# Designing a nanobody against a DUF3223 protein

The target is a DUF3223 domain-containing protein from Micrococcales.

Target sequence: MSITINDESFPSQKAARARAGEILHRHPLMEPITGPDLDFVLALFLQHPRAHQKAGTGLRHFVVGNSLHGPVLNFFVVRTDGTYDDFSIKQCVAAAACNTDTKELR

Starting nanobody, numbered sequentially along its chain: QVQLVESGGGLVQPGGSLRLSCAASRSLSDFFRMGWYRQAPGKERESVASHWSNDEITYADSVKGRFTISRDNAKNTVYLQMNSLKPEDTAVYYCTTVDRVLLGRSWGQGTQVTVSS

The two are predicted to dock like this:
């Protein structure tokens, strides 16, 4: 089953998570993500089951940061009011896999 | 809901220029991203240029130096200036937005750009 994120198809959830992991490791911590990777991170975030709750007052930018529970990197959404929340890559990818039929535009 | 109306497409010879416009029915400050995608026959749709809410701009490698995205906040309009056009740029060009709060992606109906001798 293929999974589409940012108009790119992945053969598995593992492959999609690997792409997100590459992005996590190439951005400076706690700085706004910019450049071509931002398209992917936004598309990934929009797949999250609780994206609306996590967006809060509205999207300001995304950062890479350390998890509060260990040395693991994670994405964070930063809101227009300056608050922030993390979002799970695994949950985003799993949701994208469930919604593949509604996300393909072929 | 937002309505996006593209204009400015057409037929042009290689090396020519076109300027695409996208008029939005709401303030551009409502959007986290506003930009242009394109889809050529038989190919996947691809991002061309994006204007982000923090005024950062991103371009696909294939158009850097030739295309310029800009906006006029007073007119709620985003532009794509396309110079030095090549046959490979032939595609339907779509204006697209992501709302900062509602998170919905919206798309225009598209405008055809054809570059041929």
């Amino acid at each position: 089953m293929s999974i589409t994120i940012n108009d790119e198809s992945f053969p598995s959830q593992k492959a999609a998570r690997a792409r997100a992991g590459e992005i996590l490791h190439r951005h400076p911590l706690m700085e706004p993500i910019t450049g071509p990777d931002l398209d992917f991170v936004l598309a990934l975030f929009l797949q999250h089951p609780r994206a609306h709750q996590k967006a809060g007052t509205g999207l300001r930018h995304f950062v890479v940061g350390n998890s509060l529970h260990g040395p693991v990197l994670n994405f964070f959404v930063v809101r227009t009011d300056g608050t922030y929340d993390d979002f799970s890559i695994k949950q985003c990818v799993a949701a994208a896999a469930c919604n593949t039929d509604t996300k393909e535009l072929r | 809901q937002v309505q996006l109306v593209e204009s400015g497409g057409g037929l042009v010879q290689p090396g020519g220029s076109l300027r695409l416009s996208c008029a939005a029915s709401r303030s551009l400050s409502d959007f986290f991203r506003m930009g242009w995608y394109r889809q050529a026959p038989g190919k996947e749709r691809e991002s061309v240029a994006s204007h982000w809410s923090n005024d950062e701009i991103t371009y696909a490698d294939s158009v850097k130096g030739r295309f310029t995205i800009s906006r006029d906040n007073a007119k709620n309009t985003v532009y794509l200036q396309m110079n030095s056009l090549k046959p490979e740029d032939t595609a339907v060009y779509y204006c697209t937005t992501v709302d900062r709060v509602l998170l919905g992606r919206s798309w225009g109906q598209g405008t055809q750009v054809t570059v041929s001798s």

All structures and binding outcomes here are computed predictions, not measurements.

## 1. F32->I and R33->F

Do these CDR1 replacements weaken or strengthen binding?

Prediction: They weaken it greatly, leaving no reliable pose. Binder F32 originally rests against target L42, L59, H61 and F62, while binder R33 touches target L42 and forms a salt bridge with D39. Losing the aromatic ring, the charge or both may be responsible.

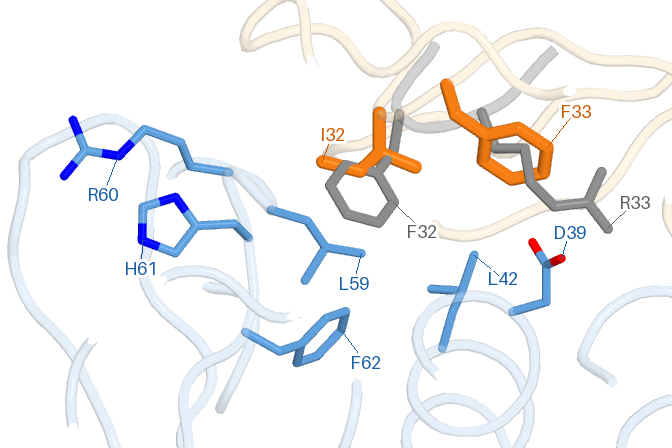
F32->I and R33->F near target D39, L42 and F62, with old side chains gray, new ones orange and target residues blue. These views use one predicted model apiece and draw its polar contacts as dashes; the text goes by what most predictions agree on, which may be fewer bonds.

## 2. F32->G and L102->I

Is this variant's binding stronger or weaker?

Prediction: Much weaker, with no dependable placement. Glycine removes the ring from the target's largely hydrophobic patch around L42 and L59. That seems the likelier cause, since binder L102 in CDR3 only grazes target H52.

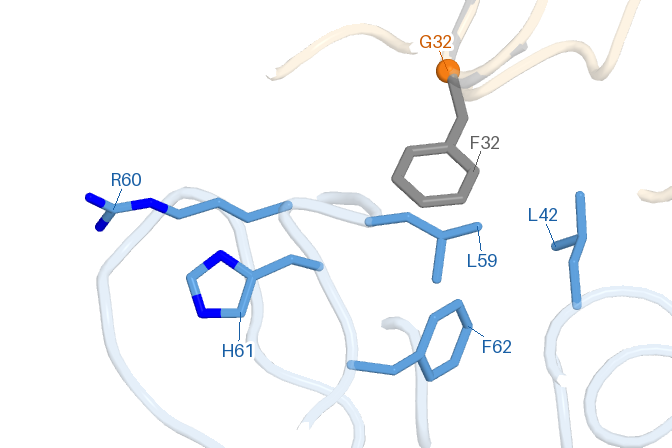
F32->G, laid onto the earlier pose, near target L42, L59 and F62.

## 3. W52->Y

What happens to binding with this CDR2 replacement?

Prediction: It likely goes up. Tryptophan lies against target helix residues L38, D39 and L42. Tyrosine keeps both leucine contacts and hydrogen-bonds to D39, as binder T58 now does too. A ring with a hydroxyl seems to suit an acid flanked by leucines, despite some contacts lost elsewhere. Y52 is carried forward.

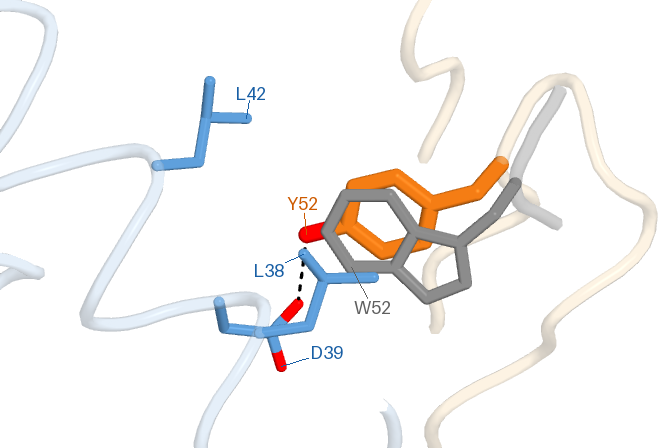
W52->Y beside target L38, D39 and L42.

## 4. F32->Y, E56->D, R100->L and L103->I

Do these replacements weaken or strengthen binding?

Prediction: They weaken it, and the pose shifts. Binder Y32 hydrogen-bonds to target D39 but leaves L59 and F62, while binder D56 trades target T34, G35 and L38 for P36. In CDR3, L100 lacks arginine's hydrogen bonds to the target L59 backbone, and I103 loses target F45, A51 and A55. No single replacement can be blamed.

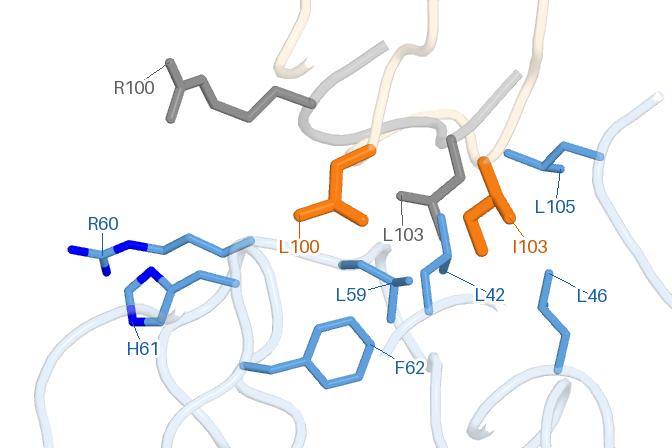
L103->I and R100->L near target L42, L46 and L59, with the old binder laid onto the new pose.

## 5. Y52->E and L103->H

Is binding stronger or weaker here?

Prediction: Much weaker, with no convincing complex. Glutamate puts a negative charge where tyrosine bonds to the acidic target D39. Histidine brings polarity where binder L103 nestles among target F45, L46, A51, A55 and L59. Either could be costly.

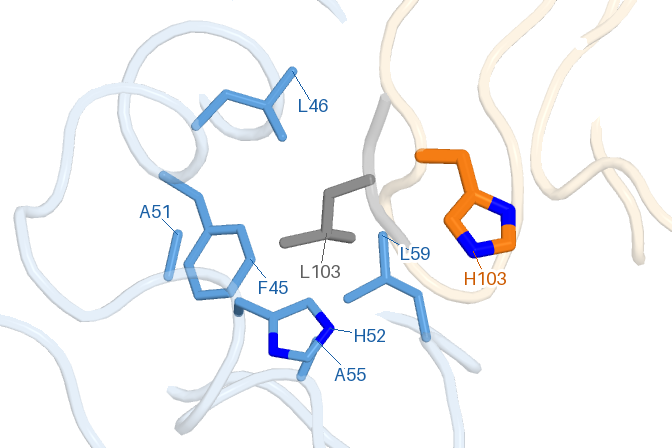
L103->H near target F45, L46, A51, A55 and L59.

## 6. N54->T and E56->T

What happens to binding with these CDR2 replacements?

Prediction: It likely goes up. Binder N54 has no consistent contact, whereas T54 brushes target L38, R60 and H61. Binder T56 gives up glutamate's hydrogen bond to the target G35 backbone but lies against T34, G35 and L38. The contacts do not clearly explain the gain. Both threonines are kept.

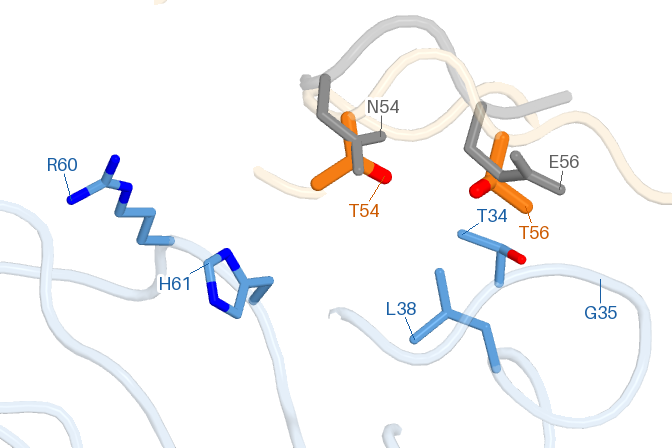
E56->T and N54->T near target T34, G35, L38 and R60.

## 7. F32->I, Y52->L, V101->L and R105->E

Do these replacements weaken or strengthen binding?

Prediction: They weaken it greatly. Binder I32 trades target H61 and F62 for R60. Binder L52 keeps only target L38, and neither it nor binder T58 bonds to D39. Binder positions 101 and 105 contribute little contact before or after, so the lost rings and hydrogen bonds are the likelier causes.

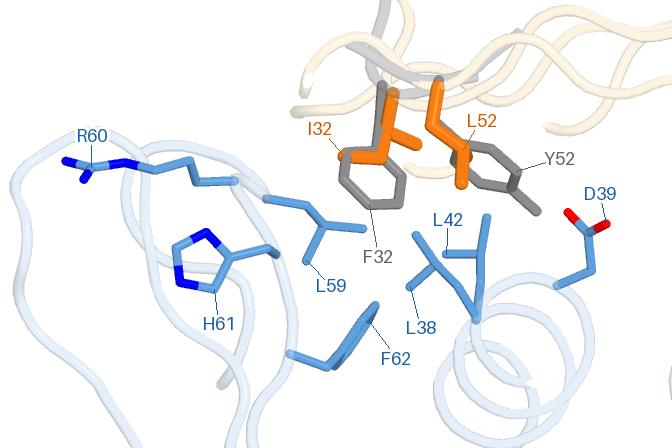
F32->I and Y52->L near target L38, D39, L42 and F62.

## 8. T54->N, V98->I, L102->H and R105->D

Is this variant's binding stronger or weaker?

Prediction: Neither; about equal. All these binder positions have only faint contacts, which may explain their tolerance. Position 54 drifts toward target I33 and T34, 98 moves from target L42 to L46, 102 stays by target H52, and 105 leaves target R106. The best design so far stands.

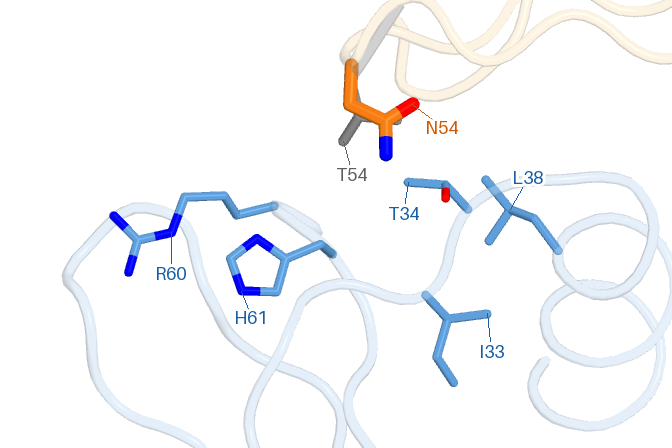
T54->N near target I33, T34 and L38.

## 9. R33->K

What happens to binding with this replacement?

Prediction: It likely stays put. Binder R33 no longer shows its initial salt bridge, and lysine matches its contact with target L42, presumably through a similar hydrocarbon stem. Arginine stays for now.

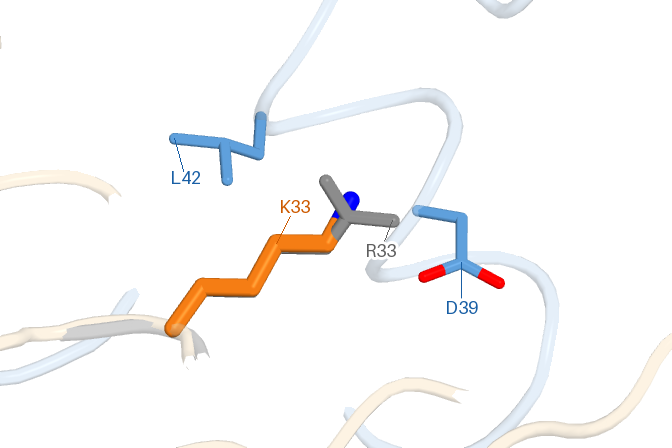
R33->K beside target D39 and L42.

## 10. L103->Y

Does this replacement weaken or strengthen binding?

Prediction: It weakens it greatly, and the binder finds no reliable position. Leucine fits among target F45, L46, A51, A55 and L59. Tyrosine is probably too bulky or polar for this hydrophobic pocket.

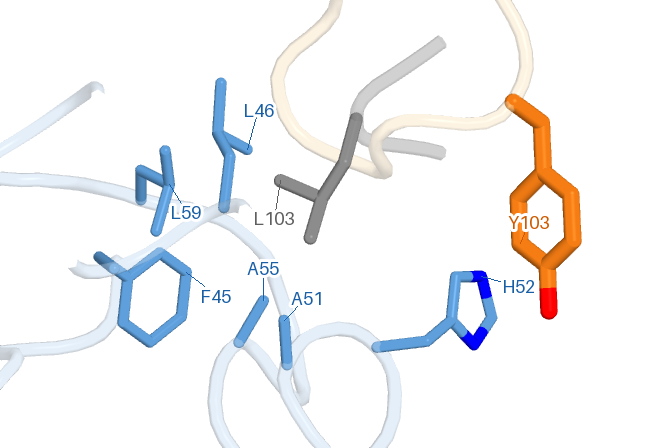
L103->Y, laid onto the earlier pose, among target F45, L46, A55 and L59.

## 11. R100->L and L103->Y

Is binding stronger or weaker with this pair?

Prediction: Much weaker, again without a trustworthy pose. Binder R100 normally touches target G58, L59 and T80 and bonds to the L59 backbone. Since L103->Y alone is enough to lose the pose, the effect of R100->L cannot be read here.

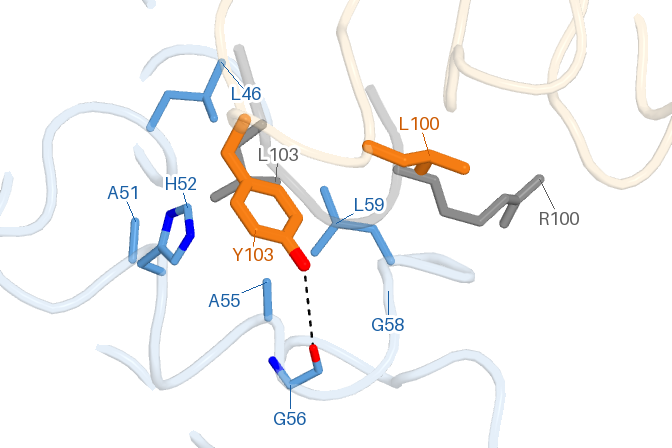
L103->Y and R100->L near target L46, G58 and L59.

## 12. T56->Y

What happens to binding with this replacement?

Prediction: It likely drops sharply. Threonine touches target T34, G35 and L38, but tyrosine keeps only T34. Binder Y52 also loses target L42, and binder T58 sits less closely against D39, suggesting that the large ring unsettles CDR2.

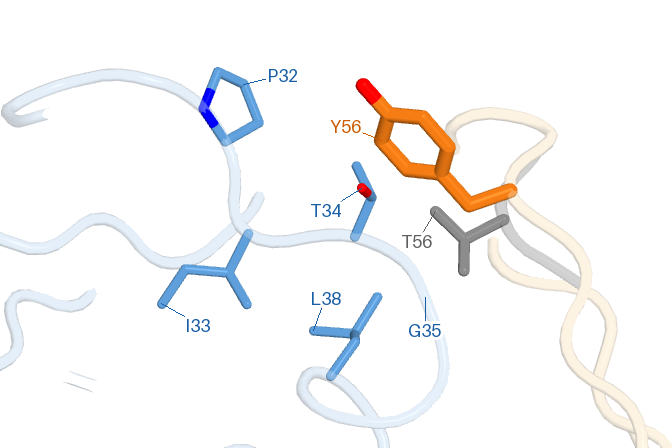
T56->Y near target T34, G35 and L38.

## 13. R100->Y

Does this replacement weaken or strengthen binding?

Prediction: It weakens it greatly, leaving the pose unresolved. Binder R100 pairs backbone to backbone with target L59. Tyrosine could do so in principle, so arginine's flexible, charged side chain may help seat CDR3 beside the target loop.

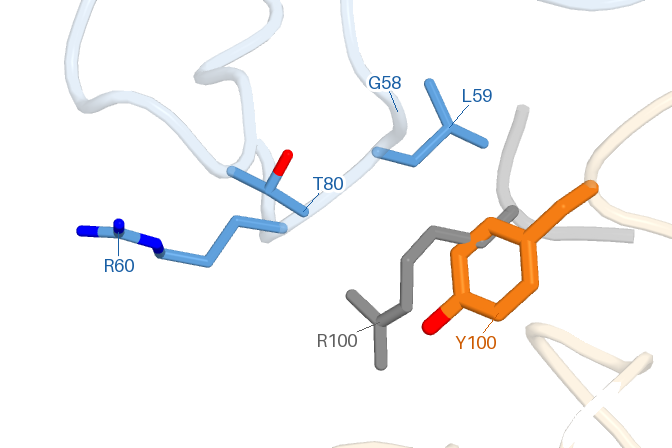
R100->Y near target G58, L59 and T80.

## 14. F32->M, T54->S, L103->K and R105->Y

Is this variant's binding stronger or weaker?

Prediction: Much weaker, in an altered pose. Binder M32 loses target L42 and H61, while binder S54 and Y105 offer little or no contact. Binder K103 leaves the hydrophobic pocket, plausibly because burying a charge is costly. Its neighbour L102 takes over target L46, A51 and A55, evidently without making up the loss.

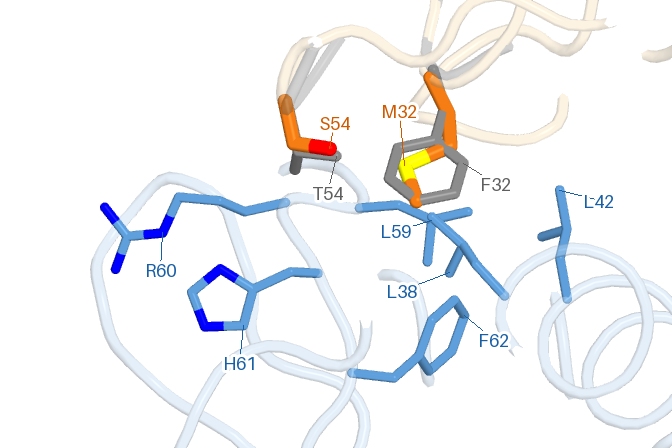
F32->M and T54->S near target L38, L42, L59 and F62.

## 15. T56->Y and T58->F

What happens to binding with this pair?

Prediction: It likely drops sharply. Binder Y56 bonds to the target G35 backbone and touches L38, but loses T34. Binder F58 lacks threonine's hydroxyl and only skims target D39, while binder Y52 again loses target L42. T56->Y is damaging alone, so phenylalanine's share is uncertain.

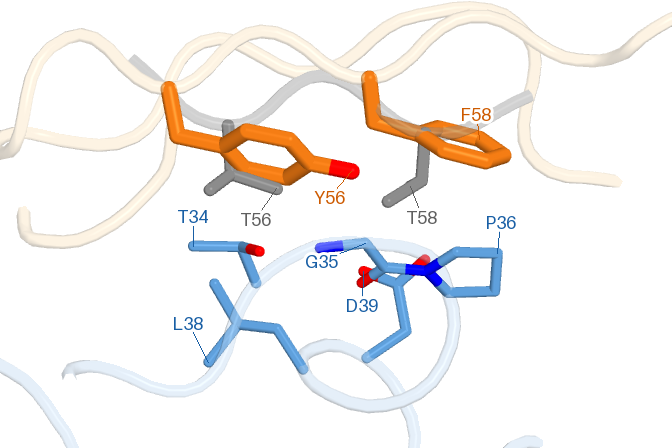
T56->Y and T58->F near target G35, L38 and D39.

## 16. R33->K, T58->N, D99->N and L102->T

Do these replacements weaken or strengthen binding?

Prediction: They strengthen it. Binder N58 keeps threonine's hydrogen bond to target D39 and adds one to the G35 backbone, while binder S50 now bonds to D39 too. Binder K33 still touches target L42, binder T102 grazes target H52, and binder N99 has no lasting contact. The richer bonding plausibly helps, though no variant isolates it. All these replacements are kept.

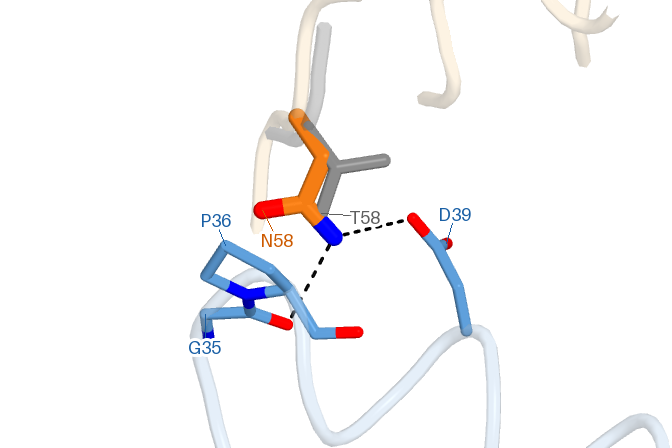
T58->N beside target G35, P36 and D39.

## 17. F32->V, S50->R, N58->R and L103->Y

Is binding stronger or weaker here?

Prediction: Much weaker, with no credible placement. Valine removes the binder's CDR1 ring, and long arginines replace compact hydrogen-bond partners of target D39. Their complementary charge does not rescue a variant carrying L103->Y, which is already disruptive alone.

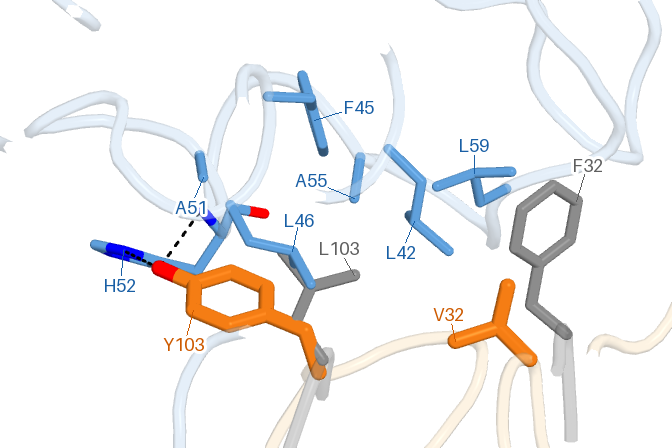
L103->Y and F32->V near target L42, L46 and L59.

## 18. R105->S

What happens to binding with this replacement?

Prediction: It likely stays put. Binder R105 only brushes target L105 and R106, and serine makes no consistent contact, so little seems to be lost. The best design so far keeps arginine.

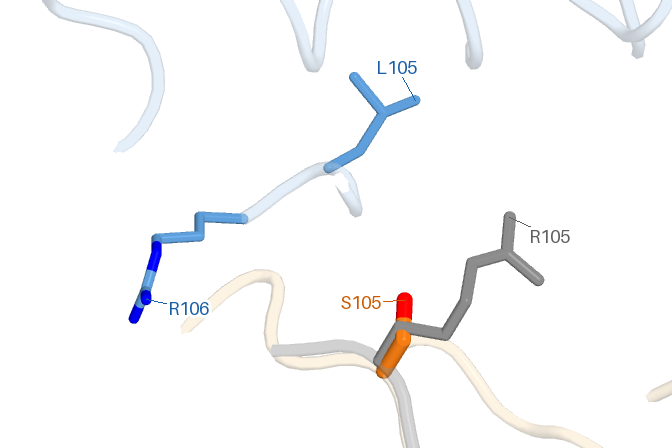
Binder R105->S near target L105 and R106.

## 19. Y52->G, T54->D, V98->P and L103->Y

Do these replacements weaken or strengthen binding?

Prediction: They weaken it greatly, and no reliable complex emerges. Glycine removes the binder's ring and hydroxyl from target L38, D39 and L42. Binder positions 54 and 98 have little or no contact to lose, though proline could distort CDR3. L103->Y alone could account for the result.

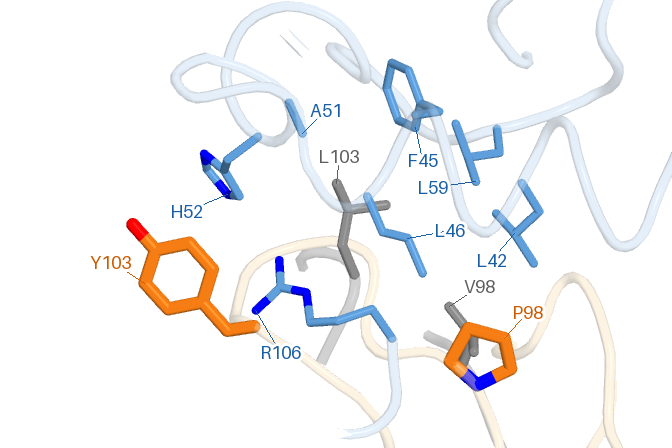
L103->Y and V98->P, laid onto the earlier pose, near target L42, L46 and L59.

## The best design and what the target wants

Variant 16 is the best overall, with a confidently modelled interface and far better predicted binding than the start. It carries R33->K, W52->Y, N54->T, E56->T, T58->N, D99->N and L102->T.

Final sequence: QVQLVESGGGLVQPGGSLRLSCAASRSLSDFFKMGWYRQAPGKERESVASHYSTDTINYADSVKGRFTISRDNAKNTVYLQMNSLKPEDTAVYYCTTVNRVTLGRSWGQGTQVTVSS

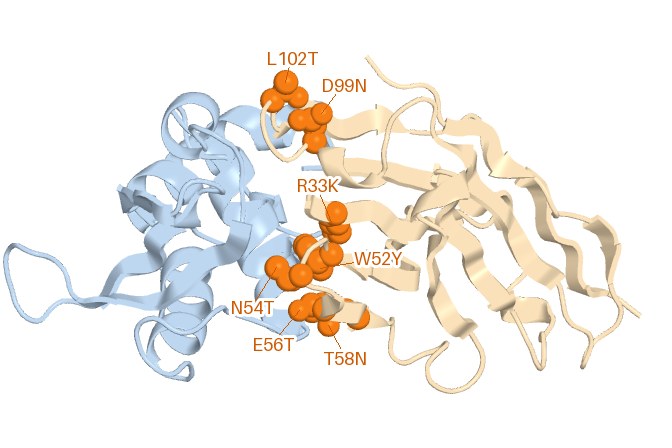
The final complex, with the target pale blue, the binder pale orange and side chains that differ from the start as orange spheres.

The predictions favor hydrophobic anchors: binder L103 in the pocket of target F45, L46, A51, A55 and L59, and binder F32 against target L42, L59, H61 and F62. Every variant replacing either fares worse, although F32 is never replaced alone.

Around target D39, they favor neutral hydrogen-bond donors: binder S50, N58 and Y52, whose ring also covers target L38 and L42. Binder position 56 suits a compact threonine, 33 accepts lysine or arginine, and 100 is best left as arginine beside the target L59 backbone. The binder framework adds support, with Y37 bonding to target D7, E44 pairing with target K103, and Y37 and W107 touching target L105.

Binder positions 54, 98, 102 and 105 appear more tolerant. The predictions argue against tyrosine at 56, 100 or 103 and, less directly, against polar side chains in the leucine pocket or giving up the hydrogen bonds to target D39.